Engineer: The target is an outer membrane protein with a beta-barrel domain, from Bacteroidota: MKKNLLYLLLIVPIMGLAQEHSNSITNHEEDLKKIKISLAFSQAYIPSHHLHEESETSQLIPTNGIDIQYNFNHKFFAKWTNELEFLTYNLKNDEGEERVRENAFLSTVTFGYEFYHKLAVIAGVGYEFEKSKDLRVCRLGLEYSFNIGGNWELAPELLYDIKEDSHTAITWGLAIGYRI

The starting minibinder is: REKEIKELKKKLIKIKMQIAMIEMRIAIFKIIIKILKKIIKKSDNNGNNKDDEIDIIVIKIVIKFLKIMIKELKKMLKKLEKKEKKIEMKIKK

The predicted pose of the binder on its target:
């Protein structure tokens, strides 16, 4: 009984996509895999003017993340990212005072558009949780995604994060994803 | 006294976790480099395709950057191992 309702909810979106691509040969549901789950390995670079230079601090912050991506079609997607920063870094505020951040957890929702073959721009917002202060985040970025065998994909990314009146980060990352 | 040792032990656990995560990241990057080099080899044996050509350029850039990141991670690892030893000595006092 409950399975039938679930099938109805899933079938309607698929039929809509098939109708919009009526000129294509895409009779096969396999042409578009809707979900990609990825592990991301990134390095966040914090520009020097945000850092407290006399403190022992890291400028490069390694992060690990899990991304869940939903593909609306071949051009547009949404991505939910969840990232953990592993090191301690020391910022300075406008008064020159030290602010310590460590083990921050960042969660974002972004939308992506493939404007050139395999190359997408992404933009979105999120929230970074850390003991001393939680920050709203705006994220922009570029992603190049390509198949490395079977349903596995590799996606280098370049991201720019603006964190609510605190600092910015330029992040280079590598995501390894599996399309379902 | 007791409080101080408890806080030092908390710090030590955090550092040991950071060391483990850095070591795991280095190992993963080495595996990824190995896989990417195999993909380049396969491409050399097959014909030329414009999509494959761009992918190979991207792969070569990624390999180069991964090697640089491994060097930086090893530097971070050395710093963390020094911190670990310092804290262990403080606890033994």
């Amino acid at each position: 009984m409950k399975k039938n309702l679930l099938y109805l909810l899933l079938i309607v979106p698929i039929m809509g996509l098939a109708q919009e691509h009526s000129n294509s040969i895409t009779n096969h549901e396999e042409d578009l895999k809707k979900i990609k789950i990825s592990l991301a390995f990134s390095q966040a670079y914090i520009p020097s003017h945000h850092l407290h230079e006399e403190s022992e601090t890291s400028q490069l912050i390694p992060t690990n993340g899990i991304d869940i991506q939903y593909n609306f079609n071949h051009k547009f997607f949404a991505k939910w990212t969840n990232e953990l920063e592993f090191l301690t870094y020391n910022l300075k505020n406008d008064e020159g005072e030290e602010r310590v951040r460590e083990n921050a957890f960042l969660s974002t929702v972004t939308f992506g558009y493939e404007f050139y073959h395999k190359l997408a721009v992404i933009a979105g917002v999120g929230y970074e949780f850390e003991k001393s202060k939680d920050l709203r985040v705006c994220r922009l970025g570029l992603e190049y995604s390509f198949n490395i065998g079977g349903n596995w994909e590799l996606a280098p990314e370049l991201l720019y994060d603006i964190k609510e009146d605190s600092h910015t980060a330029i992040t280079w990352g590598l995501a390894i994803g599996y399309r379902i | 006294r007791e409080k101080e040792i408890k806080e030092l032990k908390k710090k030590l656990i955090k550092i040991k976790m950071q060391i483990a995560m850095i070591e795991m990241r280095i190992a993963i990057f080495k595996i990824i480099i190995k896989i990417l080099k195999k993909i380049i080899k396969k491409s050399d044996n097959n014909g030329n395709n414009k999509d494959d050509e761009i992918d190979i350029i991207v792969i070569k850039i990624v390999i180069k950057f991964l090697k640089i990141m491994i060097k930086e991670l090893k530097k971070m690892l050395k710093k963390l191992e020094k911190k670990e030893k310092k804290i262990e000595m403080k606890i033994k006092k």

Analyst: All structures and binding outcomes here are computed predictions, not measurements.

Engineer: The first mutant is V62T. In the binder's second helix, V62 rests against target P156 and L174. What happens?

Analyst: It ranks about the same, so the starting design remains the current lead. T62 contacts target W172 and L174. Threonine is close to valine in size and branching, which probably makes it tolerable.

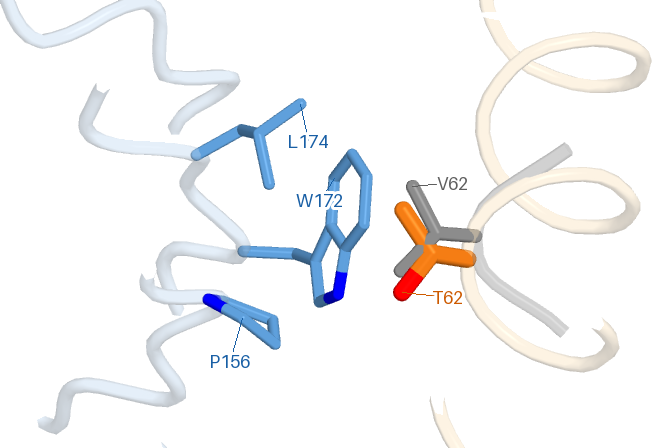
V62T near target P156, W172 and L174, with the old side chain gray, the new one orange and target residues blue. In every panel, a dashed line is a polar contact in that particular model; some don't hold up in repeat predictions, and the text doesn't count them.

Engineer: What about R25Y with V58A? R25, in the first helix, touches target F41 and P62 and hydrogen-bonds to N64 and the S42 and T63 backbones. V58 touches target Y144.

Analyst: This mutant ranks far worse, and no reliable binding arrangement emerges. Tyrosine may fit arginine's site poorly, or alanine may leave a gap at Y144; the effects aren't separated.

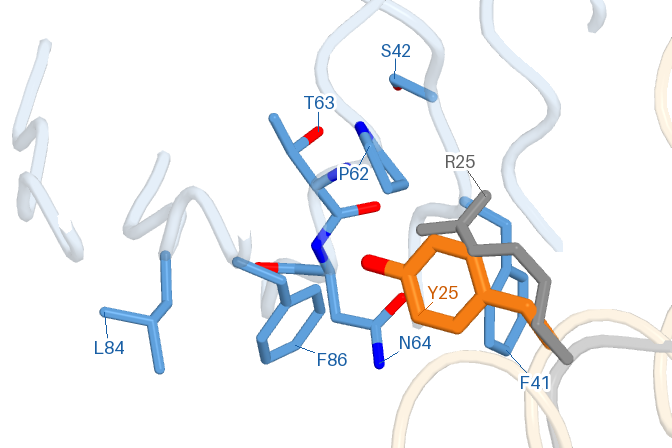
R25Y, overlaid on the earlier pose, near target F41, S42, P62, T63 and N64.

Engineer: Next are M17F, D51Y and F65M. M17 has no stable contact, loop residue D51 hydrogen-bonds to target H117, and F65 lies against target W172.

Analyst: Together they rank better, giving a new current lead. F17 grazes target L84 and F86, Y51 hydrogen-bonds to the target's N147 backbone, and M65 keeps the W172 contact. Binder Q18, M21 and I22 also gain contacts with target L87, N64 and F86, respectively. A better-seated first helix may contribute, but no single change can be credited.

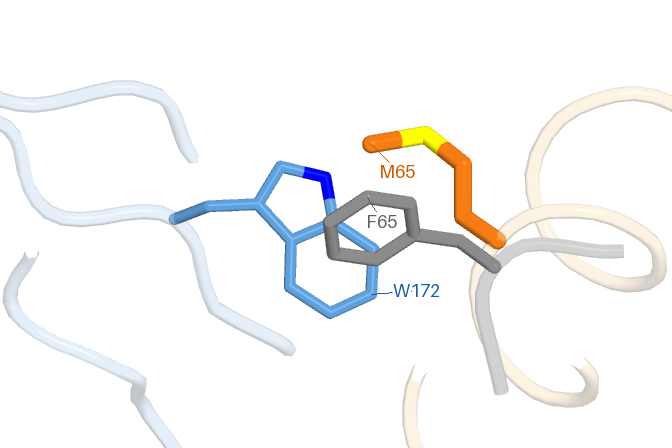
F65M beside target W172.

Engineer: And R25H alone? The arginine retains its earlier contacts and now also hydrogen-bonds to target Q43.

Analyst: It outperforms the current lead in silico and is kept. H25 gives up the backbone hydrogen bonds but still bonds to target N64, while touching F41 and F86. Binder M69 gains a backbone hydrogen bond with target Q43. A compact polar ring plausibly suits this partly aromatic, partly polar site.

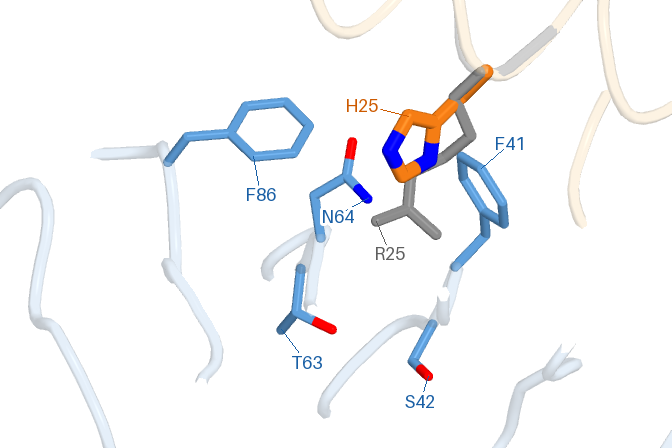
R25H, with the old binder overlaid on the new pose, near target F41, N64 and F86.

Engineer: How does K86R fare? This second-helix lysine has no lasting target contact.

Analyst: It is predicted to be harmless but brings no gain, so it isn't kept. Arginine finds no steady partner either and preserves the charge, which likely explains the tie.

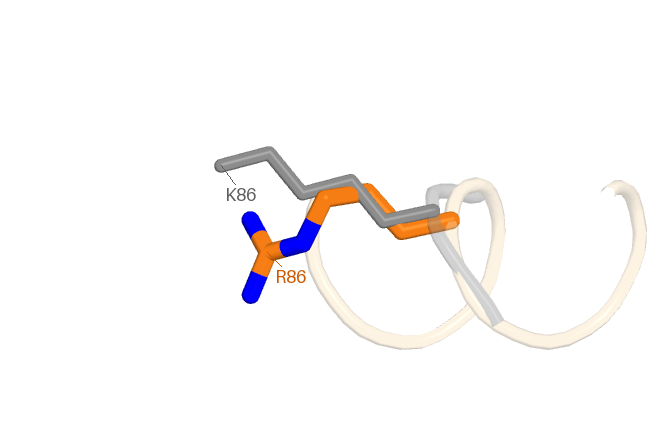
K86R, with no target residue near enough to draw.

Engineer: Now I35R, D55N and M76F. I35 touches target A18, D55 forms a salt bridge with target K118 and a hydrogen bond with Y144, and M76 meets target L60, P62 and L87.

Analyst: The mutant ranks far lower and has no dependable pose. Asparagine cannot keep the salt bridge, arginine puts charge at a nonpolar contact, and phenylalanine is stiffer than methionine. Any of these could be responsible.

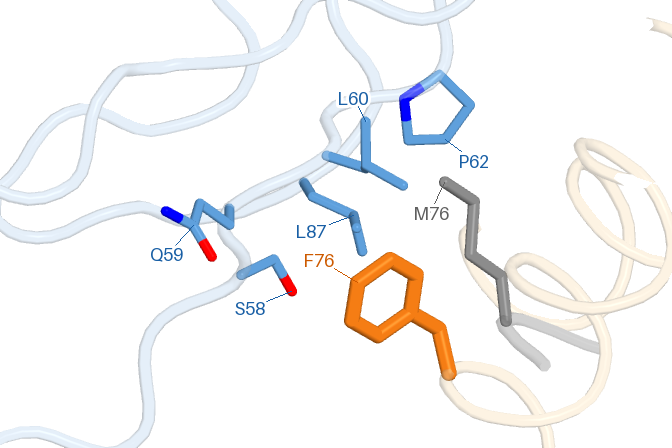
M76F near target L60, P62 and L87.

Engineer: What of I39V with V62F? I39 contacts target H21 and I148, and V62 still sits on target P156 and L174.

Analyst: They are predicted to be very harmful. The shorter V39 loses its partners, while F62 keeps valine's. Binder I54 also leaves target Y144. Lost reach at 39 or extra bulk at 62 could be the cause.

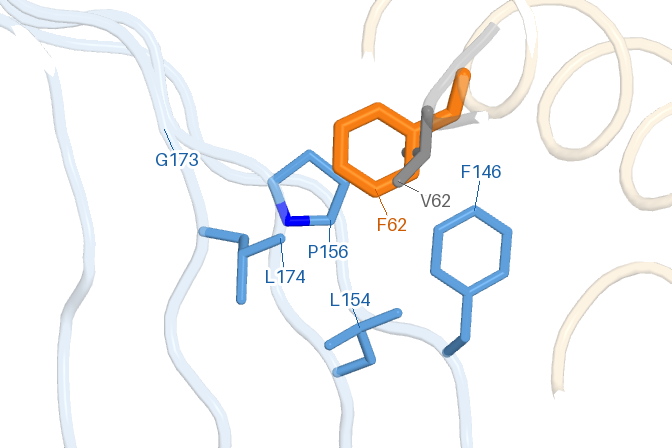
V62F near target F146, P156 and L174.

Engineer: Suppose V62T comes with I31L. I31 touches target I14, and V62 touches target P156 and L174.

Analyst: That pair ranks higher and is carried forward. L31 has no persistent contact, T62 only brushes P156 and L174, and binder M65 gains target G173. These contacts don't readily explain the improvement. V62T was neutral alone, but in a different background, so I31L can't take sure credit.

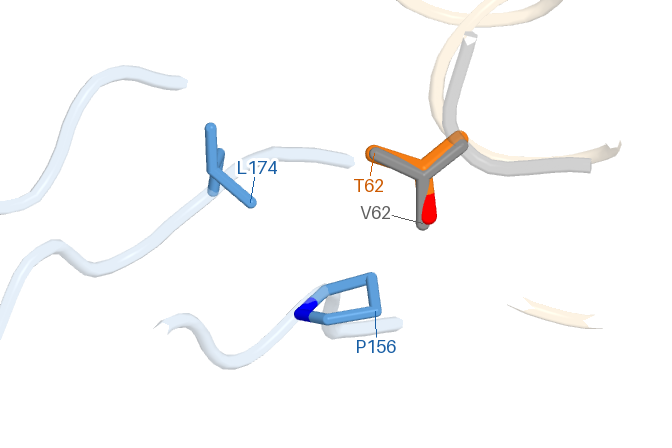
V62T beside target P156 and L174.

Engineer: Then come K14A, K16M and I59L. K14 forms a salt bridge with target E102, K16 has no regular partner, and I59 touches target F146.

Analyst: This one underperforms badly in silico. A14 scarcely reaches E102, M16 stays unengaged, and L59 retains F146. Binder Q18 also loses its hydrogen bond to the target's F86 backbone. The missing salt bridge is a plausible cause, though it isn't isolated.

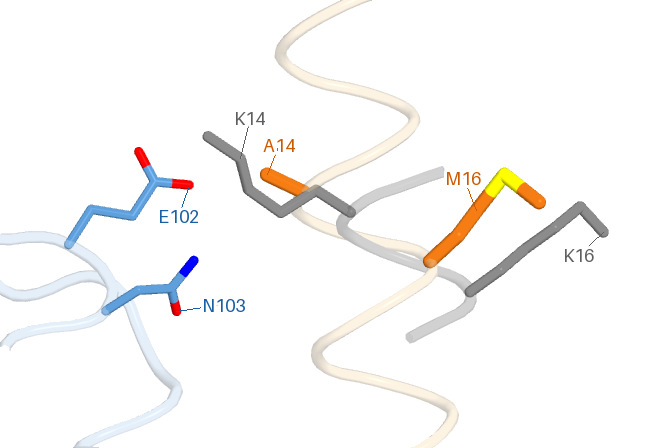
K14A and K16M with target E102 and N103.

Engineer: How about I35Y and L36F? I35 now lacks a stable contact, while L36 lies against target F146 and L154.

Analyst: They rank far worse. Y35 hydrogen-bonds to the target's I148 backbone, but F36 keeps only L154. Farther along the helix, binder Q18 loses its backbone bond with target F86, and binder I22 loses contact there too. The larger rings may unseat the helix, outweighing the new hydrogen bond.

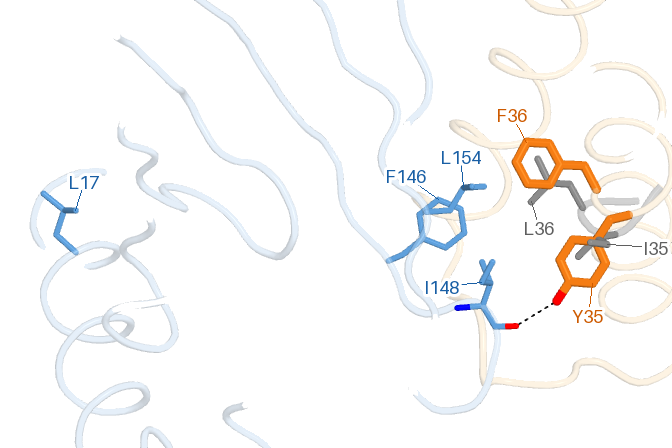
L36F and I35Y near target F146, I148 and L154.

Engineer: And Q18E with M21N? Q18 touches target F86 and L87 and bonds to the F86 backbone. M21 contacts target N64 and F86.

Analyst: The mutant ranks lower. E18 hydrogen-bonds to target T88 instead, and N21 bonds to N64 while still touching F86. However, binder I22 and H25 both lose F86. The new polar bonds may not repay the lost cover over that aromatic ring.

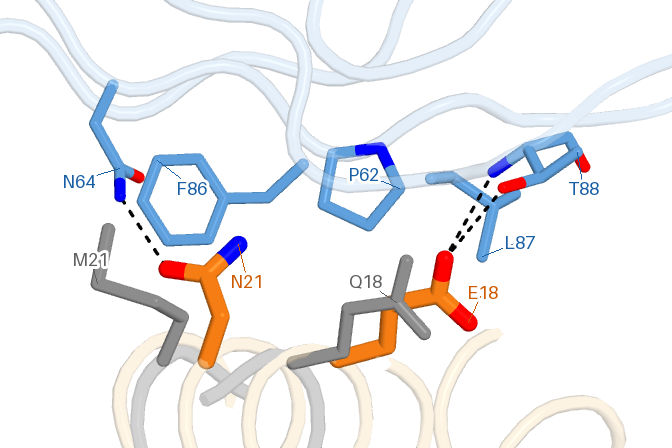
Q18E and M21N near target N64, F86, L87 and T88.

Engineer: Next, I54F and M76L. I54 sits against target Y116 and Y144, and M76 against target L60, P62 and L87.

Analyst: The pair is predicted to be harmful. F54 keeps both tyrosines, but L76 no longer reaches L60. Methionine's longer, flexible chain may span that patch better, although F54 could also contribute.

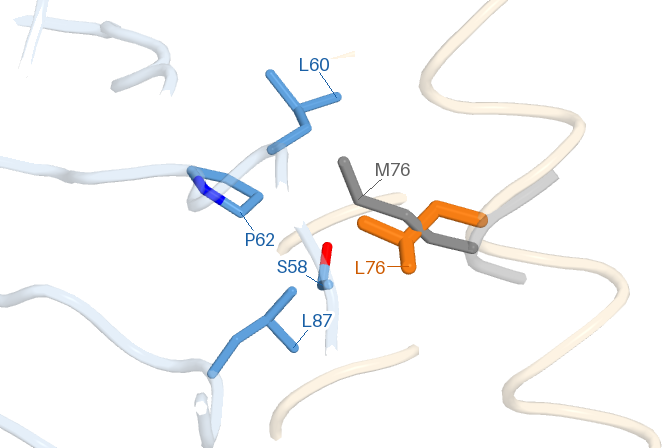
M76L near target L60, P62 and L87.

Engineer: What do K14E and L66F do? K14 pairs with target E102, and L66 touches target L174.

Analyst: They rank far below the current lead. E14 puts a negative charge beside E102, F66 still meets L174, and the pose shifts, costing binder Q18 its bond to the target backbone. Charge repulsion is a likely factor, with phenylalanine's bulk another possibility.

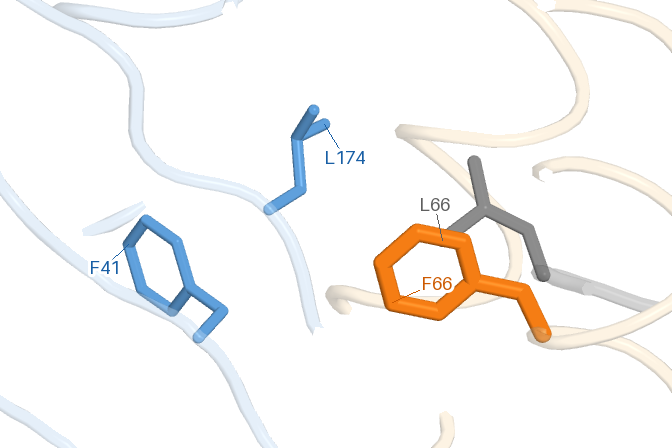
L66F near target F41 and L174.

Engineer: Consider F29W, I59M and M69T. F29 touches target F41, and I59 target F146. M69 contacts target S42, Q43 and W172, with a backbone hydrogen bond to Q43.

Analyst: This mutant underperforms in silico. W29 adds target L174, M59 keeps F146, and T69 hydrogen-bonds to W172 but loses S42 and the bond to Q43. Binder I32 also loses target I176. The losses may outweigh the gains, but the contacts single out no change.

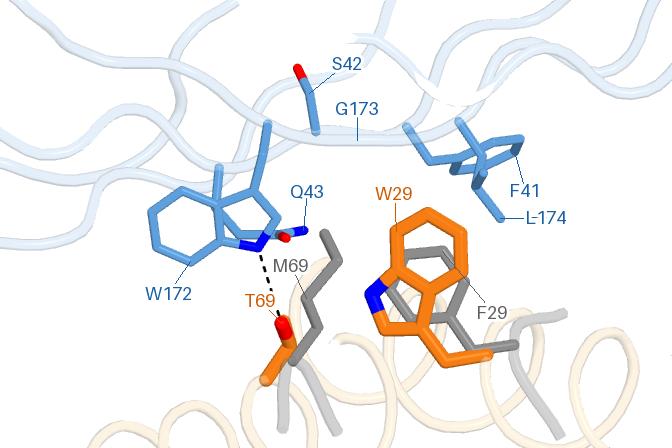
M69T and F29W near target F41, Q43, W172 and L174.

Engineer: And F29I with M76S? F29 leans on target F41, and M76 spans target L60, P62 and L87.

Analyst: They rank far worse. I29 holds no steady contact, S76 merely skims L87, and binder Y51 loses its bond to target N147. Both smaller side chains probably leave nonpolar surface uncovered.

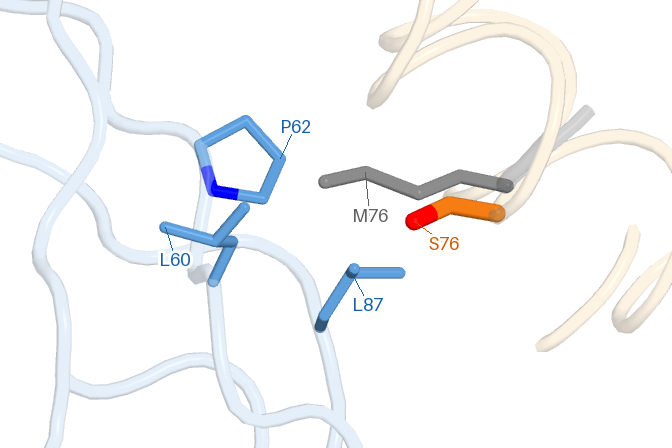
M76S near target L60, P62 and L87.

Engineer: Which design is best overall?

Analyst: The one carrying M17F, R25H, I31L, D51Y, V62T and F65M. It ranks far better than the start, and its interface is predicted with confidence: REKEIKELKKKLIKIKFQIAMIEMHIAIFKLIIKILKKIIKKSDNNGNNKYDEIDIIVIKITIKMLKIMIKELKKMLKKLEKKEKKIEMKIKK

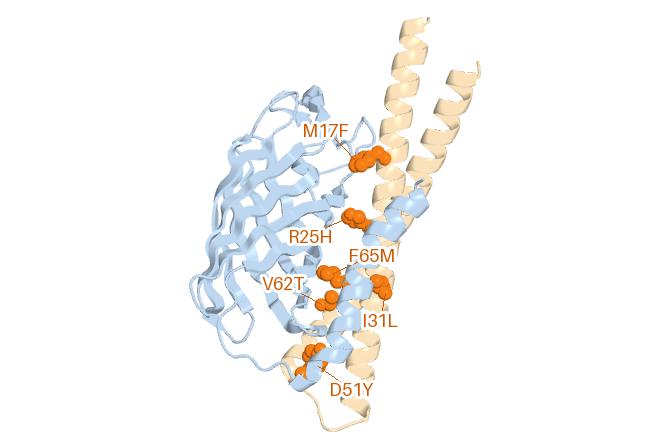
The final complex, with the target pale blue, the binder pale orange and side chains that differ from the start as orange spheres.

Engineer: What does this target want from a binder?

Analyst: The predictions favor a mostly hydrophobic face across both helices. On the first, binder M21 and I22 cover target F86, binder I28 and F29 cover target F41, and binder I32 and L36 meet the patch around target L154. On the second, aliphatic I54, V58 and I59 lie against target Y144 or F146, and L66 meets target L174. Flexible methionines suit binder positions 65 and 69 by target W172, and position 76 across target L60, P62 and L87.

They also favor well-placed polar groups: a positive K14 opposite target E102, a negative D55 opposite target K118, a compact H25 at target N64, and Q18 and Y51 bonding to the target backbone. Position 62 accepts a small valine or threonine.

The predictions disfavor mutants that remove those salt bridges, shrink positions 29 or 76, or put large rings at 25, 35, 36, 54, 62, 66 or 76. Each of those warnings comes from combined changes, so the blame on any one position remains an inference.